Student: The target is a WXG100 family type VII secretion target from an Actinomycetales bacterium: MAGWVGMNLMQCRGSSEKLGAQIKSLQGILNNLDTEVTTIDKSWNGDDSVLFVNNWRNKDRAEVQDAIRFLTDMKTKLDAEIAEQARASR

The starting design is an 88-residue minibinder: DDEEEFKKIIEILIKRGDDFDSDIKELVALAKGSRSGGGDDEVRLKADKIKKAKKAHKNFRKVIKELIETLKELQEIFIILKKIRDKK

Folding the sequences together gives this model.
Amino acid sequence: MAGWVGMNLMQCRGSSEKLGAQIKSLQGILNNLDTEVTTIDKSWNGDDSVLFVNNWRNKDRAEVQDAIRFLTDMKTKLDAEIAEQARASR
Amino acid sequence: DDEEEFKKIIEILIKRGDDFDSDIKELVALAKGSRSGGGDDEVRLKADKIKKAKKAHKNFRKVIKELIETLKELQEIFIILKKIRDKK
Repeated sequence: MAGWVGMNLMQCRGSSEKLGAQIKSLQGILNNLDTEVTTIDKSWNGDDSVLFVNNWRNKDRAEVQDAIRFLTDMKTKLDAEIAEQARASR
Repeated sequence: DDEEEFKKIIEILIKRGDDFDSDIKELVALAKGSRSGGGDDEVRLKADKIKKAKKAHKNFRKVIKELIETLKELQEIFIILKKIRDKK
């Protein structure tokens, strides 16, 4: 019991760390895309660039930001359950 | 529940990546169409910005693939944690 639970908790912590790294990577990619879209906005001044910029800012960026918030909350819940199981196993 | 919500988020991110890729292709095509009107320096500057955006998007897709693998691990982990909690 204790050995099996301990091994599973280490696996859970490893997965939480991977999720955290992926969240950070996604945040960085979001920032990079936002920077490049803003540069296009300032450089192009065309009707097609306005549509592209607005679609990014009003739809795609917002949905990715919402996904990041959800994933962050999920990691917090996972970490809390891991901590609860570690305490209960003592 | 949270596992199903996690899968929905991954699907949304994949769809956003696909839509962004399509939008970039359209923007690149429009930039090429205005090449003779804008001069070589302006076209090259626009192409450089689009190239940077495409690189960032490629990294975005790589992260989505890694999240899918993490989801599979989390699915198994949530099942195990639920069984442990239910025995108490």

How does it sit?

Tutor: Two binder helices lie along the target's helices. On the first, F6, I9, L13 and F20 meet a largely hydrophobic strip including target M74, F70, A67 and F52, while R16 forms salt bridges with target D60 and E63. The second runs from target W44 past I29 to W4. All structures and binding changes here are computed, with none confirmed by measurement.

Student: Should F60A bind worse than our reference, the starting design?

Tutor: Yes, it is predicted to be worse. Binder F60, on the second helix, rests against target L26 and I29. The mutant has no reliable pose, but alanine probably leaves a hydrophobic gap.

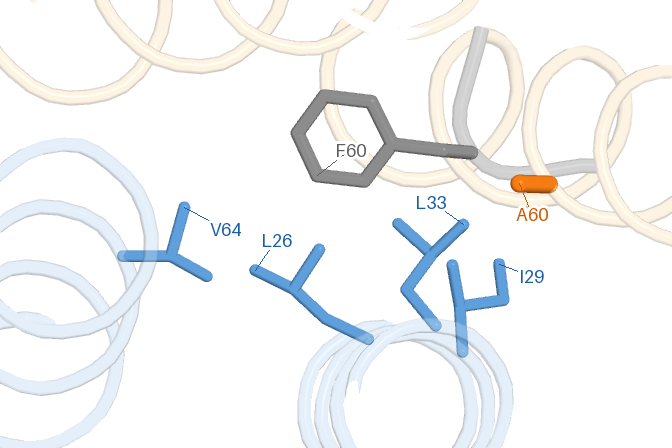
F60A overlaid on the earlier pose near target L26, I29, L33 and V64, with the old side chain gray, the new orange and target residues blue. Each close-up shows one of several predicted models, with close polar atoms joined by dashes; some don't hold up in repeat predictions, and the text doesn't count them.

Student: With D23E/K49Y/A53L, is binding tightened or loosened?

Tutor: Greatly tightened, in the prediction. Binder K49 touches only target T39, whereas tyrosine also reaches I40, S43 and W44 and hydrogen-bonds to S43. Binder L53 fills in against target I40 and F52, which alanine does not reach. Binder E23 stays beside target F52 and N55 but loses the N55 hydrogen bond. Extra hydrophobic burial is a plausible cause, though the three mutations arrive together. This becomes the reference.

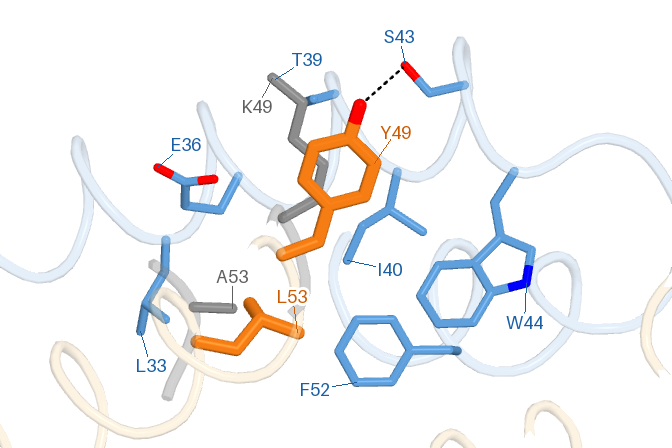
K49Y and A53L near target T39, I40, S43, W44 and F52.

Student: What is your estimate for reverting one, with E23D?

Tutor: Binding is preserved, by this estimate. Either acid touches target F52 and sits near the like charge of D60. That suggests the gain comes mainly from the other two mutations. We keep E23.

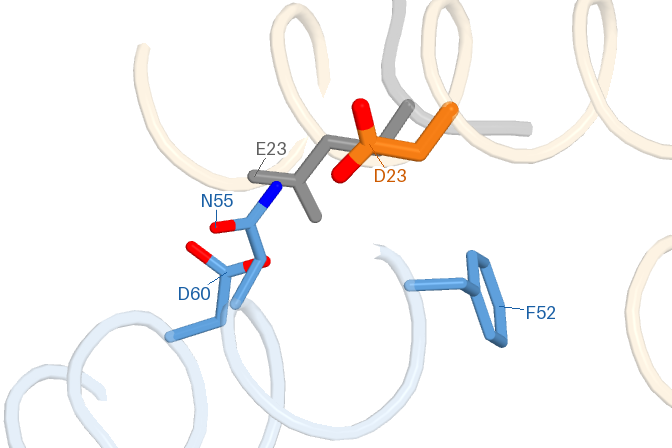
E23D near target F52, N55 and D60.

Student: Would R16W/L27I/L67Y bind worse than the reference?

Tutor: Yes, far worse, as modelled. In the reference, binder R16 pairs with target D60 and E63, L27 lies against W44 and F52, and L67 against Q22 and L71. Lost charge pairing or crowding could be responsible, but no dependable pose emerges to tell us.

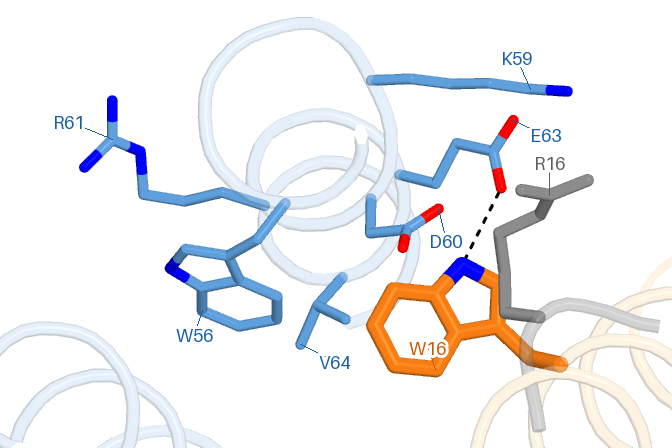
R16W near target K59, D60, E63 and V64.

Student: Does E23L/L67I/I84L tighten or loosen binding?

Tutor: It loosens it greatly, by the prediction. Binder L23 still meets target F52 and N55, I67 still meets Q22 and L71, and position 84 remains marginal. Farther off, binder F6 and I9 lose hydrophobic contacts. The local changes explain little, and no single mutation can be blamed.

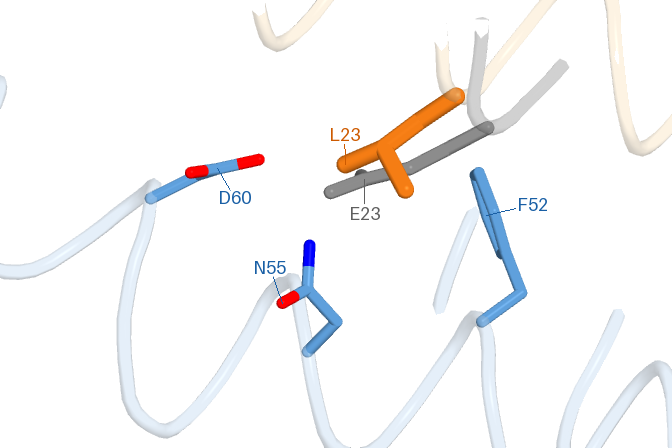
E23L near target F52, N55 and D60.

Student: How would you estimate D2T/N59E/F60A?

Tutor: Binding weakens, by this estimate. The binder loses D2's salt bridge to target K77, and E59 only grazes target I29, where asparagine sits snugly. Alanine gives up F60's hold on target L26, I29 and V64. That echoes F60A alone, though the others may contribute.

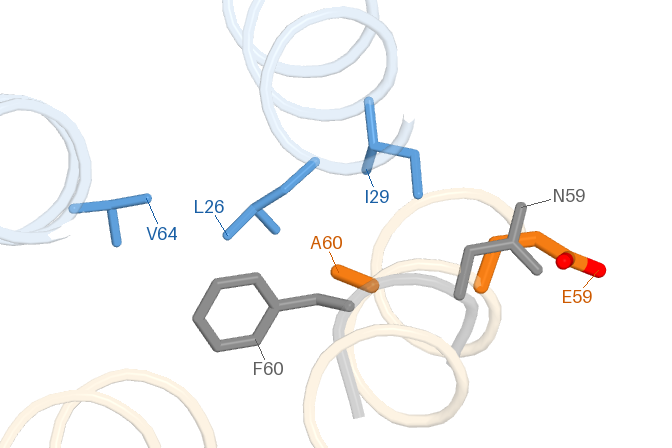
F60A and N59E near target L26, I29 and V64.

Student: Should F60L, which stays hydrophobic, bind worse?

Tutor: Yes, the prediction puts it below the reference. Leucine keeps target I29 but loses L26 and V64. The site seems to need the ring's breadth as well as its hydrophobicity.

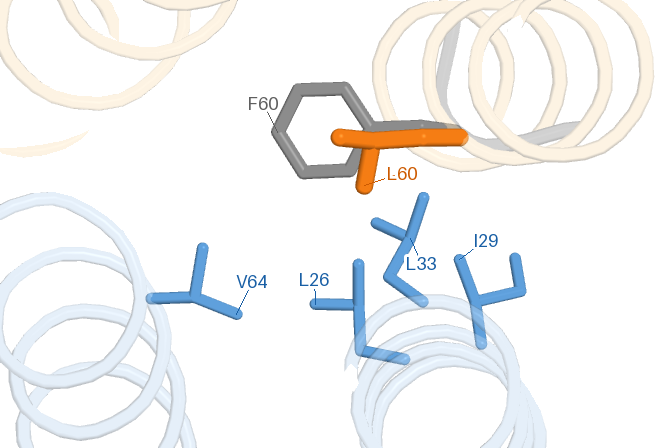
F60L near target L26, I29, L33 and V64.

Student: With D2T/E23L/D40G, is binding tighter or looser?

Tutor: Looser, as computed. The salt bridge from binder D2 to target K77 goes again. Binder L23 removes a charge near target D60 but keeps only the F52 contact, and binder position 40 has no lasting contact either way. Their separate effects are unresolved.

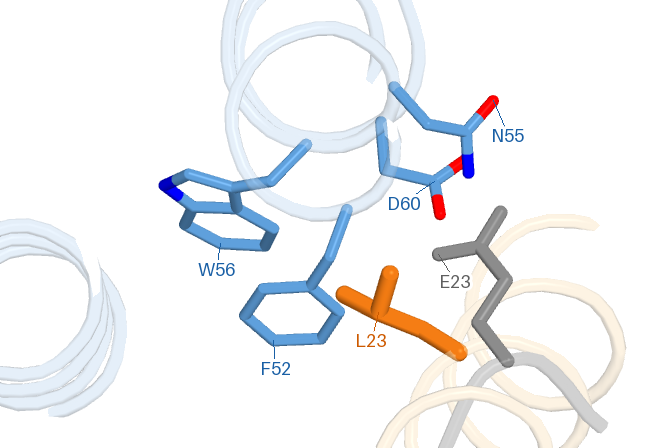
E23L near target F52, N55, W56 and D60.

Student: Does L53E strengthen, weaken or preserve binding?

Tutor: It weakens it greatly, by this estimate. Binder L53 nestles against target I40 and F52, while glutamate scarcely reaches them. The pose shifts, and binder F6 and I9 lose contacts. A charge probably suits this hydrophobic patch poorly, since burying it means shedding water.

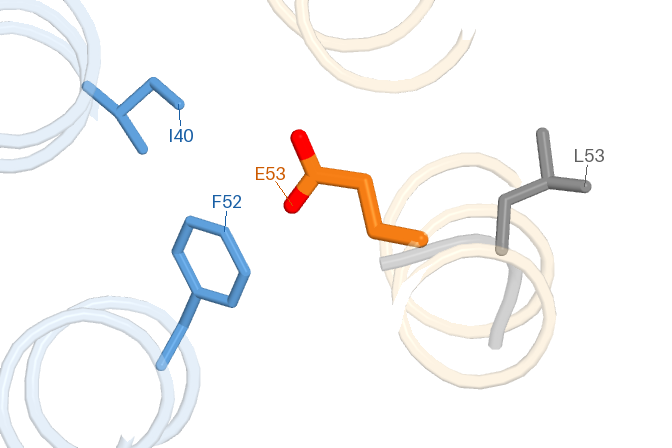
L53E near target I40 and F52, with the old binder overlaid on the new pose.

Student: Would E73Y bind worse than the reference?

Tutor: No, it is expected to bind better. Binder E73, late in the second helix, hydrogen-bonds to target S15 and forms a salt bridge with K18. Tyrosine gives up the bridge but both hydrogen-bonds to S15 and lies against it. The pose shifts too: binder F6 trades target L19 and L71 for F70, and binder E23 gains a hydrogen bond to target N55. The benefit may therefore extend beyond the ring itself. This is our new reference.

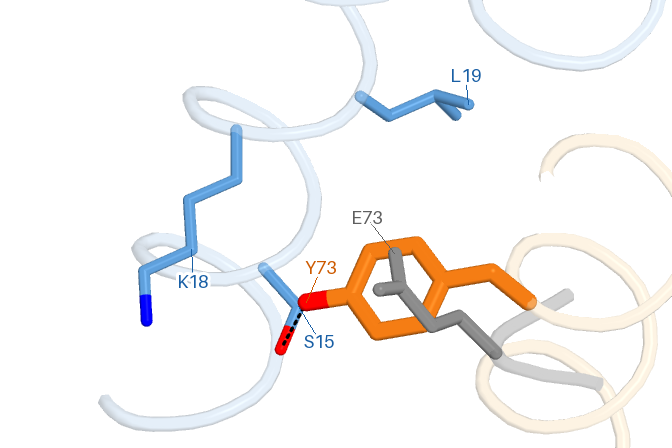
E73Y near target S15, K18 and L19, with the old binder overlaid on the new pose.

Student: Does K52R tighten or loosen things?

Tutor: Predicted binding loosens. Binder K52 only brushes target T39, I40 and S43, while arginine settles against T39 and I40. However, nearby binder K55 loses its salt bridge to target E36, which may outweigh the added contact.

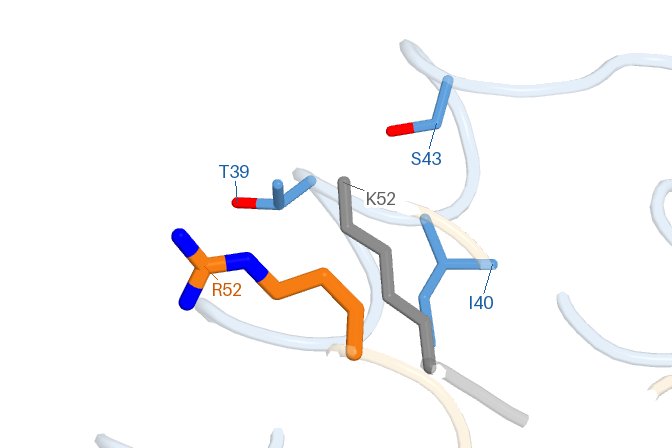
K52R near target T39, I40 and S43.

Student: What is your estimate for K55D?

Tutor: Weaker binding, by this estimate. Binder K55 lies along target E36 and pairs with its charge. Aspartate hardly reaches it and is also negative, so the lost salt bridge is the likely cost.

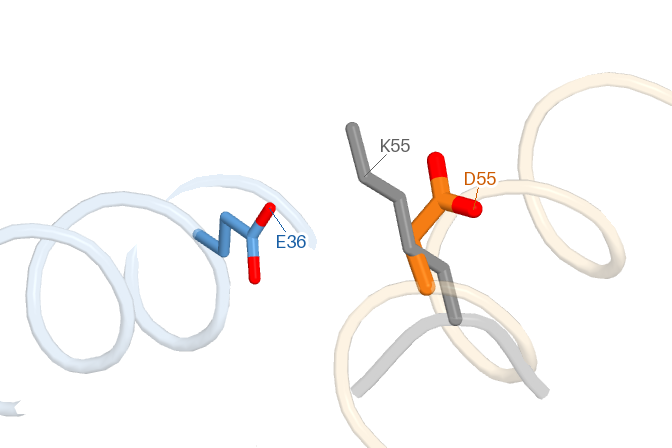
K55D near target E36.

Student: Should K88Y bind worse than the reference?

Tutor: No, about the same, as modelled. This is the binder's last residue, outside the helix, and neither side chain holds on to the target. We keep lysine.

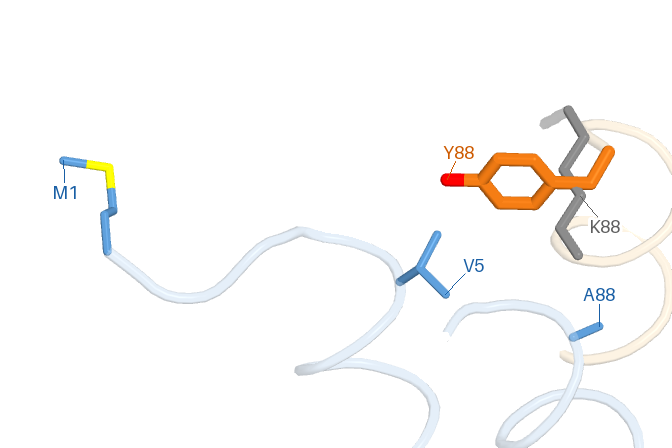
K88Y with target M1, V5 and A88.

Student: With R16W alone, is binding tightened or loosened?

Tutor: Greatly loosened, in the prediction. Tryptophan touches target E63 and V64 and hydrogen-bonds to E63, but forfeits arginine's salt bridges with D60 and E63. This acidic spot appears to want a positive charge, which may also help explain R16W/L27I/L67Y.

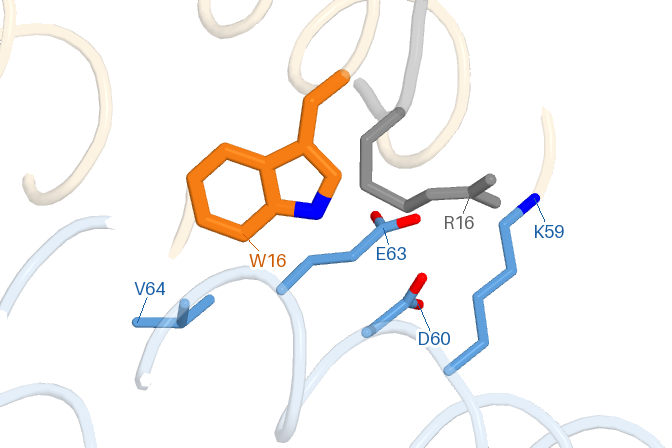
R16W near target K59, D60, E63 and V64.

Student: Does K46M/H57F/R85N strengthen, weaken or preserve binding?

Tutor: It weakens it greatly, by this estimate. Binder M46 keeps target W44 and adds S43, and F57 just skims target L33, where histidine has no lasting contact. Binder N85 swaps arginine's salt bridges with target E81 and E84 for a hydrogen bond to E81. Those bridges are a plausible loss, but the pose also shifts and no mutation is isolated.

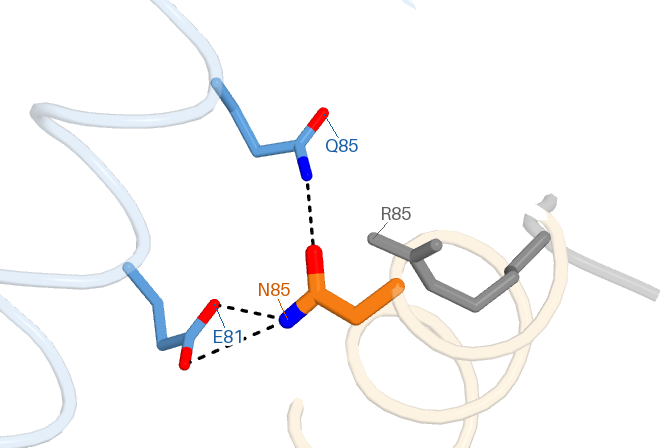
R85N near target E81 and Q85, with the old binder overlaid on the new pose.

Student: Would F60T bind worse than the reference?

Tutor: Yes, far worse, as computed. In this reference, binder F60 sits among target L33, W56, D60 and V64. The mutant yields no trustworthy pose, but small, polar threonine presumably cannot fill that space, in keeping with the alanine and leucine results.

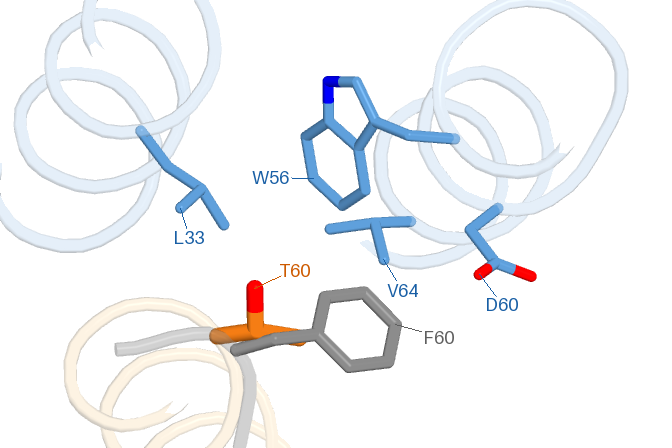
F60T near target L33, W56, D60 and V64.

Student: Which design comes out best overall?

Tutor: The one carrying D23E/K49Y/A53L/E73Y, with a confidently modelled interface and far better predicted binding than the start: DDEEEFKKIIEILIKRGDDFDSEIKELVALAKGSRSGGGDDEVRLKADYIKKLKKAHKNFRKVIKELIETLKYLQEIFIILKKIRDKK

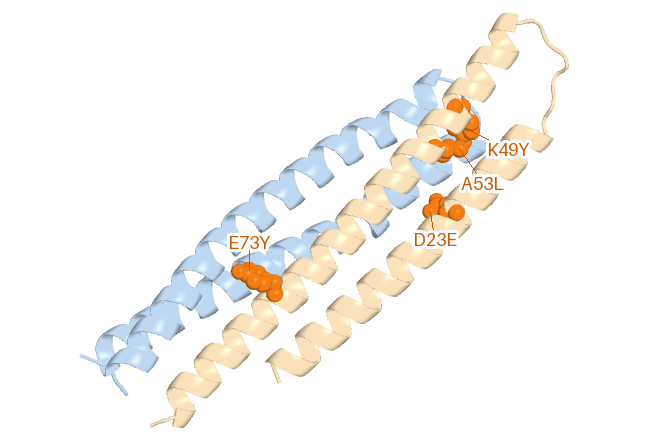
The final complex, with the target pale blue, the binder pale orange and side chains that differ from the start as orange spheres.

Student: So what does this target want from a binder?

Tutor: The predictions favor hydrophobic bulk along the helices, supported by matched charges. They favor phenylalanine at binder position 60, and leucine at 53 together with tyrosine at 49, covering the target's I40 and W44 region. Tyrosine at binder 73 is favored beside target S15. Binder R16 should face target D60 and E63, and binder K55 should face target E36. Binder R85 near target E81 and E84 may help too, though that evidence is indirect.

Binder position 23 accepts either acid, and 88 tolerates tyrosine. The predictions argue against shrinking binder F60, putting an acid at 53 or 55, and trading R16's charge for a ring. As K52R shows, added local contact does not guarantee better predicted binding.